Shaping a minibinder for a Corynebacterium DUF6891 protein

A tryptophan on one of the target's helices offers a broad aromatic face amid charged neighbours: an arginine, a lysine and an aspartate. It is the landmark of this binding site on a DUF6891 domain-containing protein from Corynebacterium. The structures and binding effects described here are all computed, and none has been measured.

The target sequence: MEISDSLRQQLNHWILPGFMTLDEVHEAVDDNELEDVYSDDDPHAAAEQVWKERKAQEPEWDHPTDYDRVKAAFDDMEGQGLVTGMSLGFDVSDCNELLGEERTPIDAPEGEYPYREWASCGFHMQDAEGLAYEPTELYLVFGAWAPGPPIAGEVDAEKLRKGYPERKDEWARMDAALGRFLVDILKRHDLEVEWDGDPRGRIQLLNLTWRKPLPAEGA

The starting minibinder, 63 residues long: REYSKELLERMLKYMLEDLNELAQKHGFDSTDSMSADDLDDLLDEFMRDNIIEVQREQHMPLQ

In silico complex, binder last:
Amino acid sequence: MEISDSLRQQLNHWILPGFMTLDEVHEAVDDNELEDVYSDDDPHAAAEQVWKERKAQEPEWDHPTDYDRVKAAFDDMEGQGLVTGMSLGFDVSDCNELLGEERTPIDAPEGEYPYREWASCGFHMQDAEGLAYEPTELYLVFGAWAPGPPIAGEVDAEKLRKGYPERKDEWARMDAALGRFLVDILKRHDLEVEWDGDPRGRIQLLNLTWRKPLPAEGA
Amino acid sequence: REYSKELLERMLKYMLEDLNELAQKHGFDSTDSMSADDLDDLLDEFMRDNIIEVQREQHMPLQ
Repeated sequence: MEISDSLRQQLNHWILPGFMTLDEVHEAVDDNELEDVYSDDDPHAAAEQVWKERKAQEPEWDHPTDYDRVKAAFDDMEGQGLVTGMSLGFDVSDCNELLGEERTPIDAPEGEYPYREWASCGFHMQDAEGLAYEPTELYLVFGAWAPGPPIAGEVDAEKLRKGYPERKDEWARMDAALGRFLVDILKRHDLEVEWDGDPRGRIQLLNLTWRKPLPAEGA
Repeated sequence: REYSKELLERMLKYMLEDLNELAQKHGFDSTDSMSADDLDDLLDEFMRDNIIEVQREQHMPLQ
């Protein structure tokens, strides 16, 4: 079946990143009324075709892929007490909120940080759509709630207990230390990384060729 | 969006300087000069831009 270029581009955004199930793709076709927008096409059949084309490519990929590298880096981060998330939330704010909600509560004295995980790293769904392009880049959000073991030596815990502005300044230093720690992990996993050292900015992965296997149908 | 009274107290006590800076960006002298509706909009914007910072403040001791 021939698929119009614009319909294929839209379906590529949803399918090629590898985070949507086929059922979710069909729901998106309906929710966005693509049958009306692309009245000369069959968008549900086109979604099935793009899905099958992608599935047929997966056995031919050389490993490790850039997806494998990012997953290994995120697994490494989680092993060190971070929360990670891929294609999580709609935008930066939503992603950060959802990452915080994934933390594991622990019993802690009043006034002390009450979660197991001390920091987060992830990316949201809108940036994930860009993974359909080759080569592409990927922005990562990150932030620390507490000075976890890998960065504790770079953070003055007494200043975190002080009032403003000393506490705010030390939070910025804590996030900068986190950023350096994350850049080191990402580079050790053979990812090309750019970050200007400013904790208010995002870490950027460069020159990605994203090869994530599609989810199993019905999962 | 509704905010808990404790969270609002922490934001106004510990993050006031940042909130006033945002208010001034929108043409107000400070949060004190804002209507309740304008303040709600400001807090929504601030929360979206500063989720992690607000999450940190939720667990800091009151002083």

The tryptophan is the target's Trp171, and its neighbours are Arg167, Lys168 and Asp175. Every residue numbered above 63 here belongs to the target, and every edit is to the binder. The starting binder makes much of its contact through its third helix. Each trial is compared with the working design, meaning the best one so far.

The first trial is Q58E, and its predicted effect on binding is a reduction. Gln58, in the binder's third helix, has no stable contact with the target, yet with a negatively charged glutamate there the complex cannot be modelled with confidence. The contacts do not explain why, and the edit is dropped.

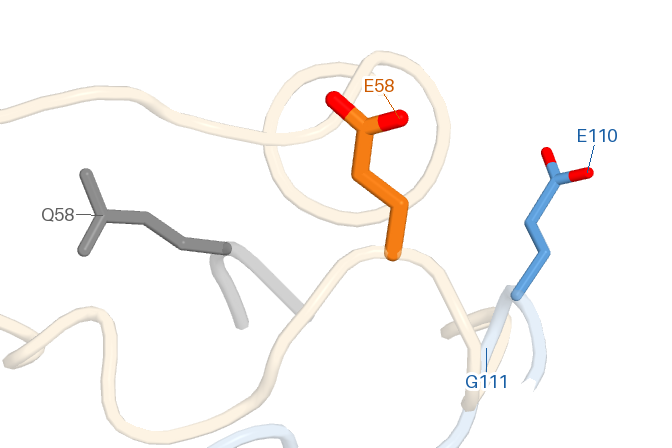
Q58E overlaid on the earlier pose, with the old side chain gray, the new one orange and target residues Glu110 and Gly111 blue. Throughout, dashed lines are the polar contacts of just the one model drawn; the text counts only contacts that most of the models share.

Consider Q55H, which lowers the predicted affinity. Gln55, also in the third helix, hydrogen-bonds to the target's Trp145, whereas the histidine variant has no reliable placement. Histidine can form hydrogen bonds too, but its rigid ring may not reproduce the geometry of glutamine's flexible amide. Gln55 stays.

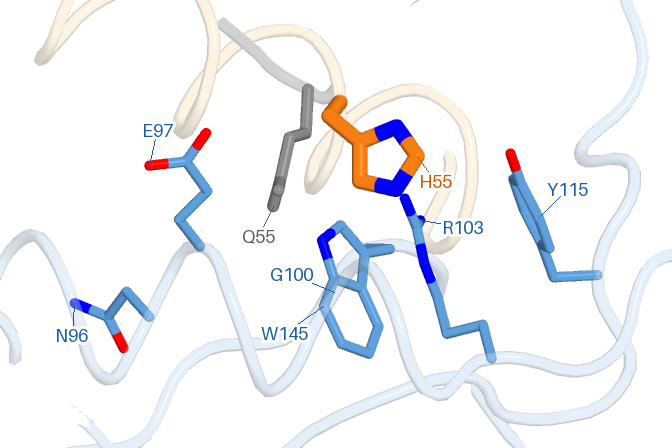
Q55H overlaid on the earlier pose, near target residues Asn96, Arg103, Tyr115 and Trp145.

Y14D with Q55E is expected to make a worse binder. Tyr14, in the first helix, rests against the target's Tyr164 and Arg167, while Gln55 bonds to Trp145. With acids at both positions, the binding arrangement becomes uncertain. Lost aromatic packing or the swap of an amide for a charge could be responsible, and neither edit is kept.

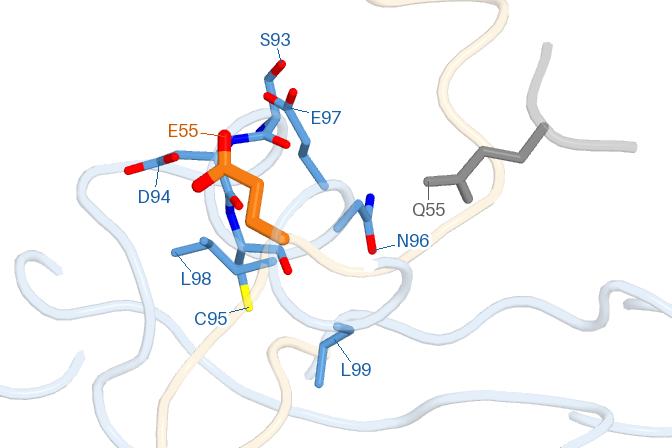
Q55E overlaid on the earlier pose, beside target residues Ser93 to Leu99.

What L8K produces is tighter predicted binding. Neither leucine nor lysine at this first-helix position makes lasting contact with the target, although Gln55 now packs against Trp145. Any benefit seems indirect, and the contacts leave its cause open. Lys8 enters the working design.

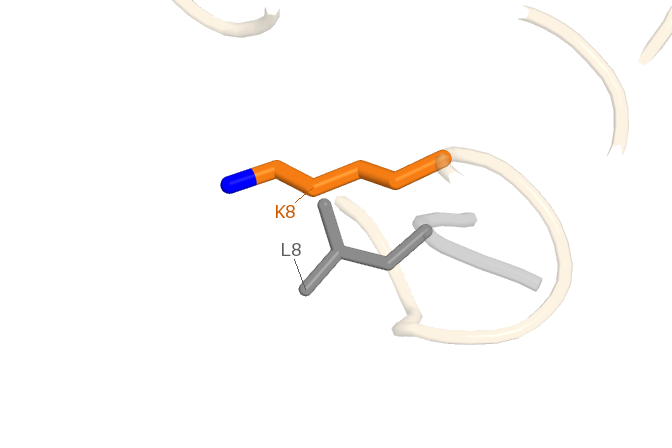
L8K, with no target residue close enough to be drawn.

Once H59W is made, the modelled interaction is strengthened. His59, in the loop after the third helix, lies against the target's Pro114 and Tyr115. Tryptophan spreads across Gly111 to Pro114, reaches Ala146 and hydrogen-bonds to the backbone of Trp145. The binder's Met60 also gains packing against Leu160, Arg161 and Trp171. The larger ring probably helps by covering more of the target's loops, and Trp59 is carried forward.

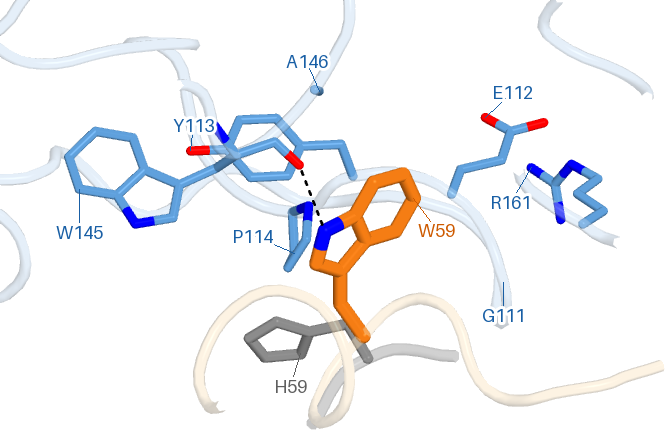
H59W with target residues Gly111 to Pro114, Trp145 and Ala146.

The computed effect of E17D, judged against the working design, is neutral. Glu17, in the first helix, hydrogen-bonds to the target's Tyr164, and the shorter aspartate loses that contact. The bond apparently contributes little, as is common when water can take a partner's place. Glu17 stays.

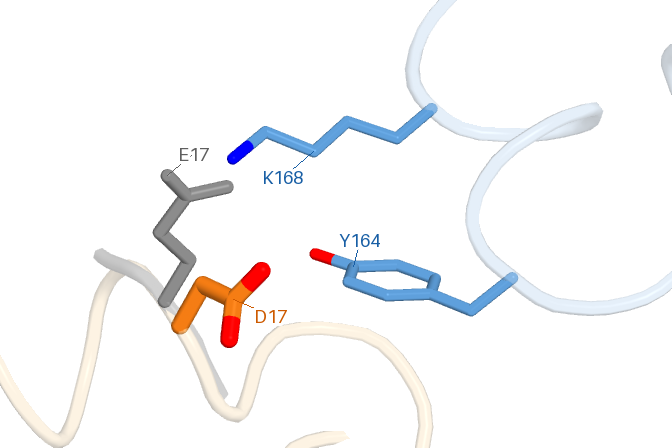
E17D with target residues Tyr164 and Lys168.

Consider Y14R together with R56L: predicted affinity falls sharply. Arg56, in the third helix, hydrogen-bonds to the backbone of the target's Ala144, lies against Trp171 and forms a salt bridge with Asp175. Leucine can supply neither polar interaction. At position 14, a ring that packs against Arg167 gives way to a like charge. No dependable complex emerges, either edit could be the cause, and both are discarded.

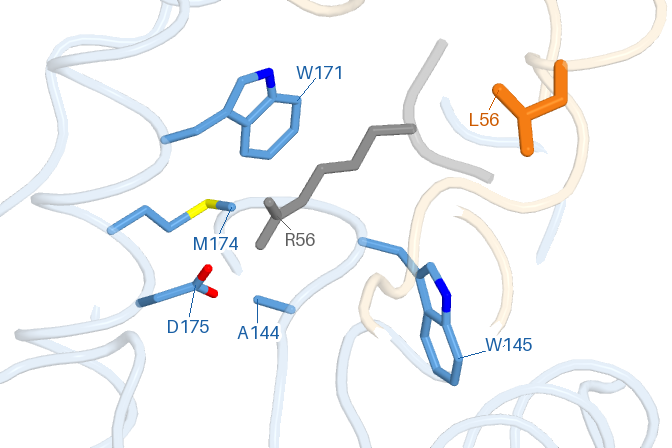
R56L overlaid on the earlier pose, among target residues Ala144, Trp145, Trp171 and Asp175.

Y14D alone is predicted to be a neutral change. The binder trades tyrosine's packing against Arg167 for a salt bridge to the same residue, while its Glu53 gains contact with Trp171 and its Met60 loses it. These exchanges seem to balance, so Tyr14 stays. The result points toward Q55E as the problem in the earlier pair, though the working design has changed since then.

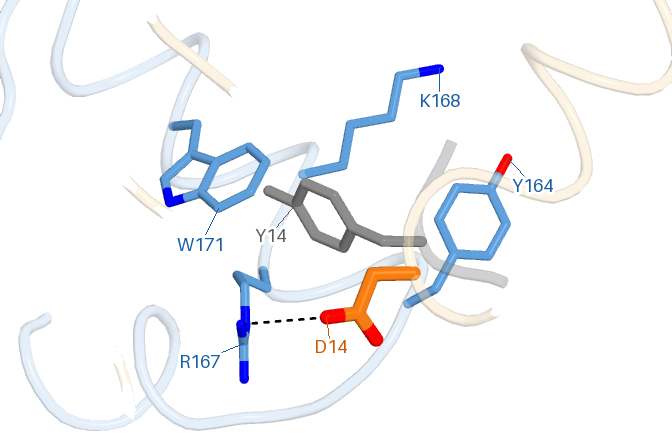
Y14D with target residues Tyr164, Arg167, Lys168 and Trp171.

What Q63E produces in the model is essentially unaltered binding. Gln63, the binder's last residue, lies against the target's Arg161 and hydrogen-bonds to its backbone, whereas glutamate only grazes Arg161 and Lys162. Chain ends are often mobile, which may be why neither the lost bond nor the nearby positive charges count for much. The edit is not kept.

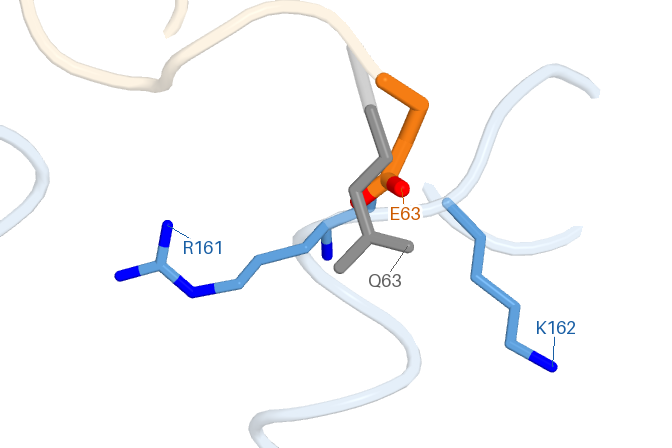
Q63E with target residues Arg161 and Lys162.

Once E57I is made, the predicted interaction is stronger. Glu57, in the third helix, forms a salt bridge with the target's Arg167, and isoleucine gives this up to sit against Trp171. The binder's Met15 and Glu53 also meet that ring, and Tyr14 gains a backbone hydrogen bond to Arg167. Meanwhile Glu17 loses its bond to Tyr164, and Trp59 lets go of Trp145 and Ala146. Covering Trp171 plausibly outweighs these losses, and Ile57 joins the working design.

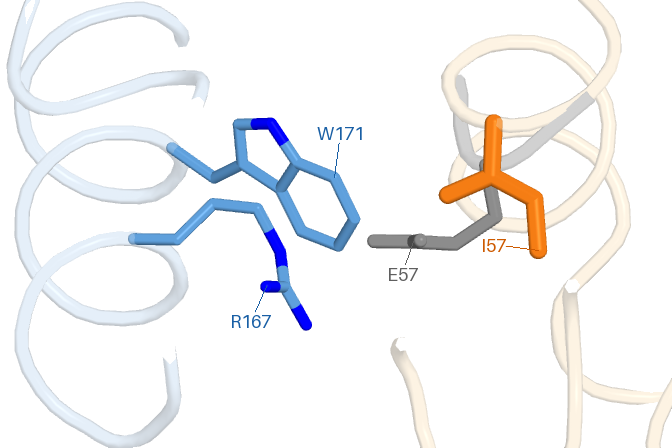
E57I with target residues Arg167 and Trp171.

The effect of R56Y on predicted binding is a large reduction. Arg56 now lies against both Trp145 and Trp171 while holding Ala144 and Asp175, and the tyrosine variant cannot be placed reliably. This single edit suggests that an aromatic ring cannot stand in for arginine's reach, positive charge and hydrogen-bond donors. Arg56 stays.

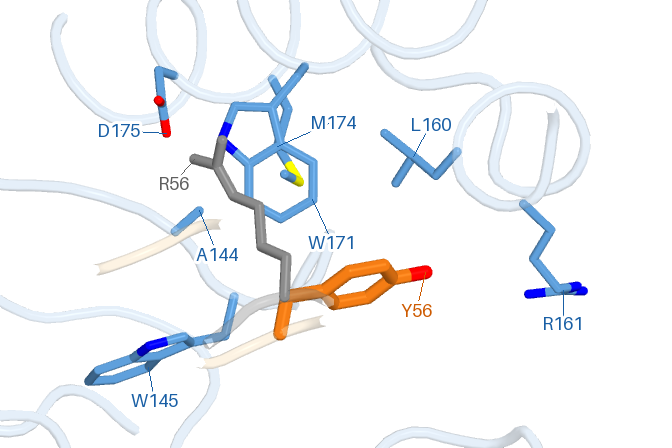
R56Y among target residues Ala144, Trp145, Trp171 and Asp175.

Consider D41K, which neither raises nor lowers the computed affinity appreciably. Position 41, in the second helix, has no persistent contact with the target as either aspartate or lysine, which probably explains why it tolerates a charge reversal. The working design keeps Asp41.

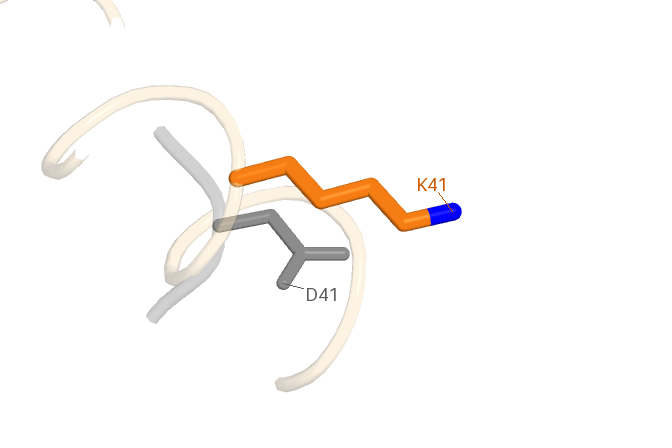
D41K, with no target residue near enough to be shown.

Y3I with I57K is expected to give a worse binder. Tyr3, in the opening loop, only brushes the target's Glu97, and isoleucine there has no regular partner. Lys57 still lies against Trp171 but brings a positive charge close to Arg167. The binder's Tyr14 loses its hold on Arg167 and Met15 leaves Trp171, while Asp18 and Glu21 pick up contacts with Tyr164. Repulsion is a reasonable explanation, though the lysine is not tested alone. Both edits are dropped.

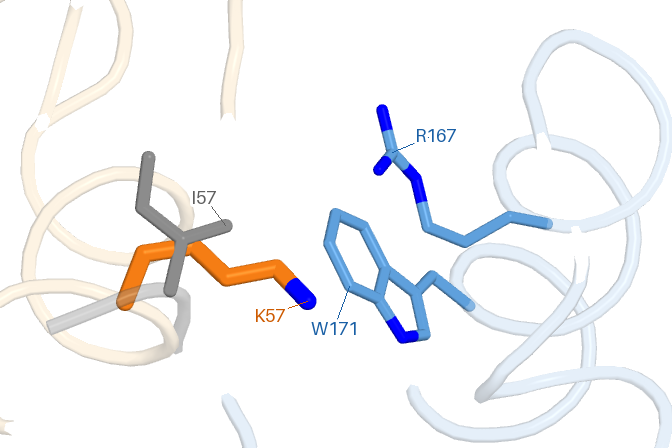
I57K with target residues Arg167 and Trp171.

What Q58E and W59H produce together is tighter modelled binding. Gln58 scarcely reaches the target's Arg103, but glutamate forms a salt bridge with it. Histidine at 59 keeps the contacts with Tyr113 and Pro114 and gives up those with Gly111 and Glu112. The new bridge may account for the gain, but the trial does not separate the edits, and both are carried forward. Notice that Glu58 beside His59 fares poorly in the first trial. That variant lacks only Lys8 and Ile57, so an edit's value appears to depend on the rest of the design.

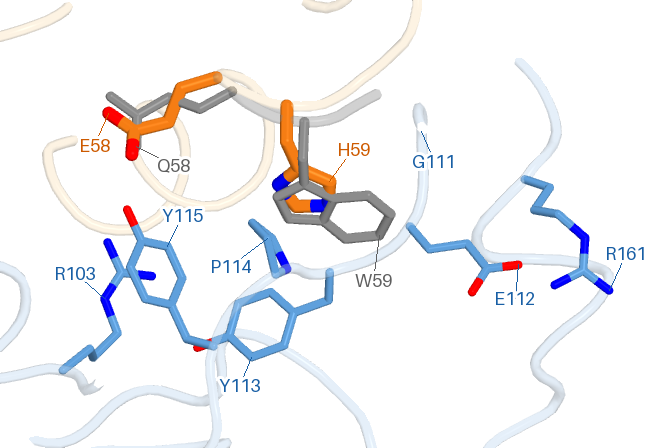
Q58E and W59H with target residues Arg103 and Gly111 to Tyr115.

Once Y14R and M60I are made, the predicted interaction is severely undermined. Tyr14 has both packing and a backbone hydrogen bond with the target's Arg167, which Met60, in the final loop, now touches only lightly. The variant finds no convincing position on the target. Setting one arginine against another may be the cause, although a branched residue at 60 could also disturb the loop. Neither edit is kept.

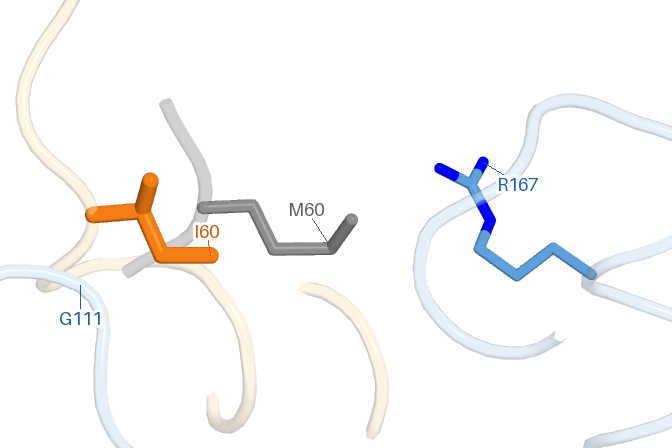
M60I with target residues Gly111 and Arg167.

The effect of R1N with Y14D is a steep reduction in computed binding. Arg1, at the binder's beginning, lies against the target's Glu97 and forms a salt bridge with it, and asparagine loses both contacts. Asp14 again replaces tyrosine's contacts with a salt bridge to Arg167. Since Y14D alone is neutral earlier, losing Arg1 is a natural suspect. However, Tyr14 has since gained its backbone bond and may now matter more. The working design is unchanged.

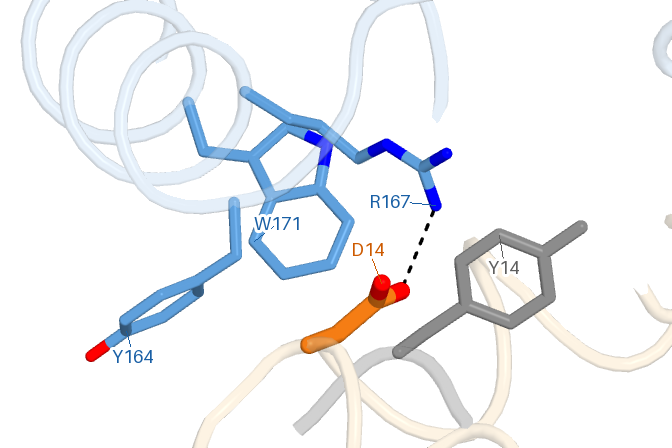
Y14D beside target residues Tyr164, Arg167 and Trp171.

Consider R48H, which leaves predicted affinity about where it is. Arg48, in the second helix, forms a salt bridge with the target's Asp91, rests against Ser93 and makes a backbone hydrogen bond to that serine. Histidine retains only the backbone bond, suggesting that the side-chain contacts add little. With nothing gained, Arg48 stays.

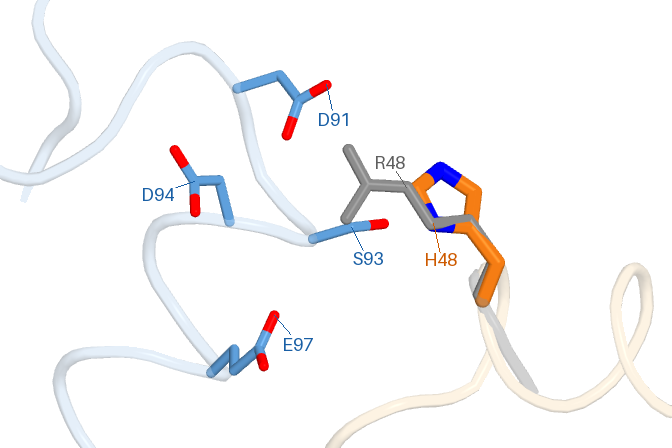
R48H with target residues Asp91, Ser93, Asp94 and Glu97.

R48Q with R56F is predicted to make a far worse binder. Glutamine removes the charge that pairs with Asp91, phenylalanine cannot reproduce the bonds from Arg56 to Ala144 and Asp175, and the model yields no trustworthy complex. Given the tolerance for His48 and the cost of Tyr56, R56F is the likelier cause. Both edits are set aside.

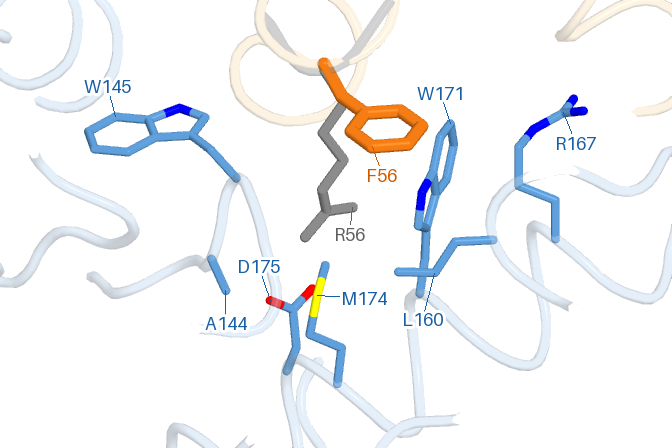
R56F overlaid on the earlier pose, among target residues Ala144, Trp145, Trp171 and Asp175.

The best design overall is the one reached through Q58E and W59H. With position 59 back to histidine, it differs from the start by L8K, E57I and Q58E. Its interface is modelled with confidence, and its predicted binding is far better than that of the starting design.

Its sequence: REYSKELKERMLKYMLEDLNELAQKHGFDSTDSMSADDLDDLLDEFMRDNIIEVQRIEHMPLQ

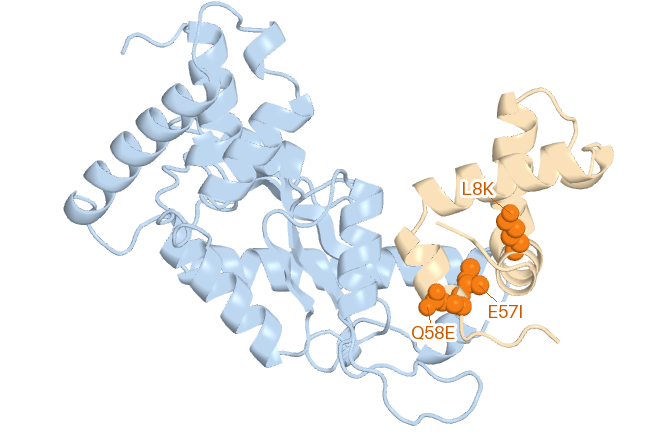
The final complex, with the target pale blue, the binder pale orange and the side chains that differ from the start as orange spheres.

For this target, the predictions favor a binder anchored by its third helix. Arginine at 56 links the target's Ala144 and Asp175 while lying against Trp145 and Trp171. Glutamine at 55 offers Trp145 a neutral hydrogen-bonding group, and a nonpolar residue such as isoleucine at 57 helps Met15 and Glu53 cover Trp171. Glutamate at 58 can pair with Arg103, but is favored only in the design that also carries Lys8, Ile57 and His59. Ile51 and Ile52 pack around the target's Asn96, though no trial tests them.

Outside that helix, the predictions support lysine over leucine at 8 and, less certainly, keeping Arg1 against Glu97 and Tyr14 against Arg167. Binder positions 17, 41, 48 and 63 tolerate the substitutions tried. The changes to avoid are an aromatic or aliphatic replacement for Arg56, histidine and probably glutamate at 55, and, on the evidence of paired edits, a positive charge at 14 or 57 beside the target's Arg167.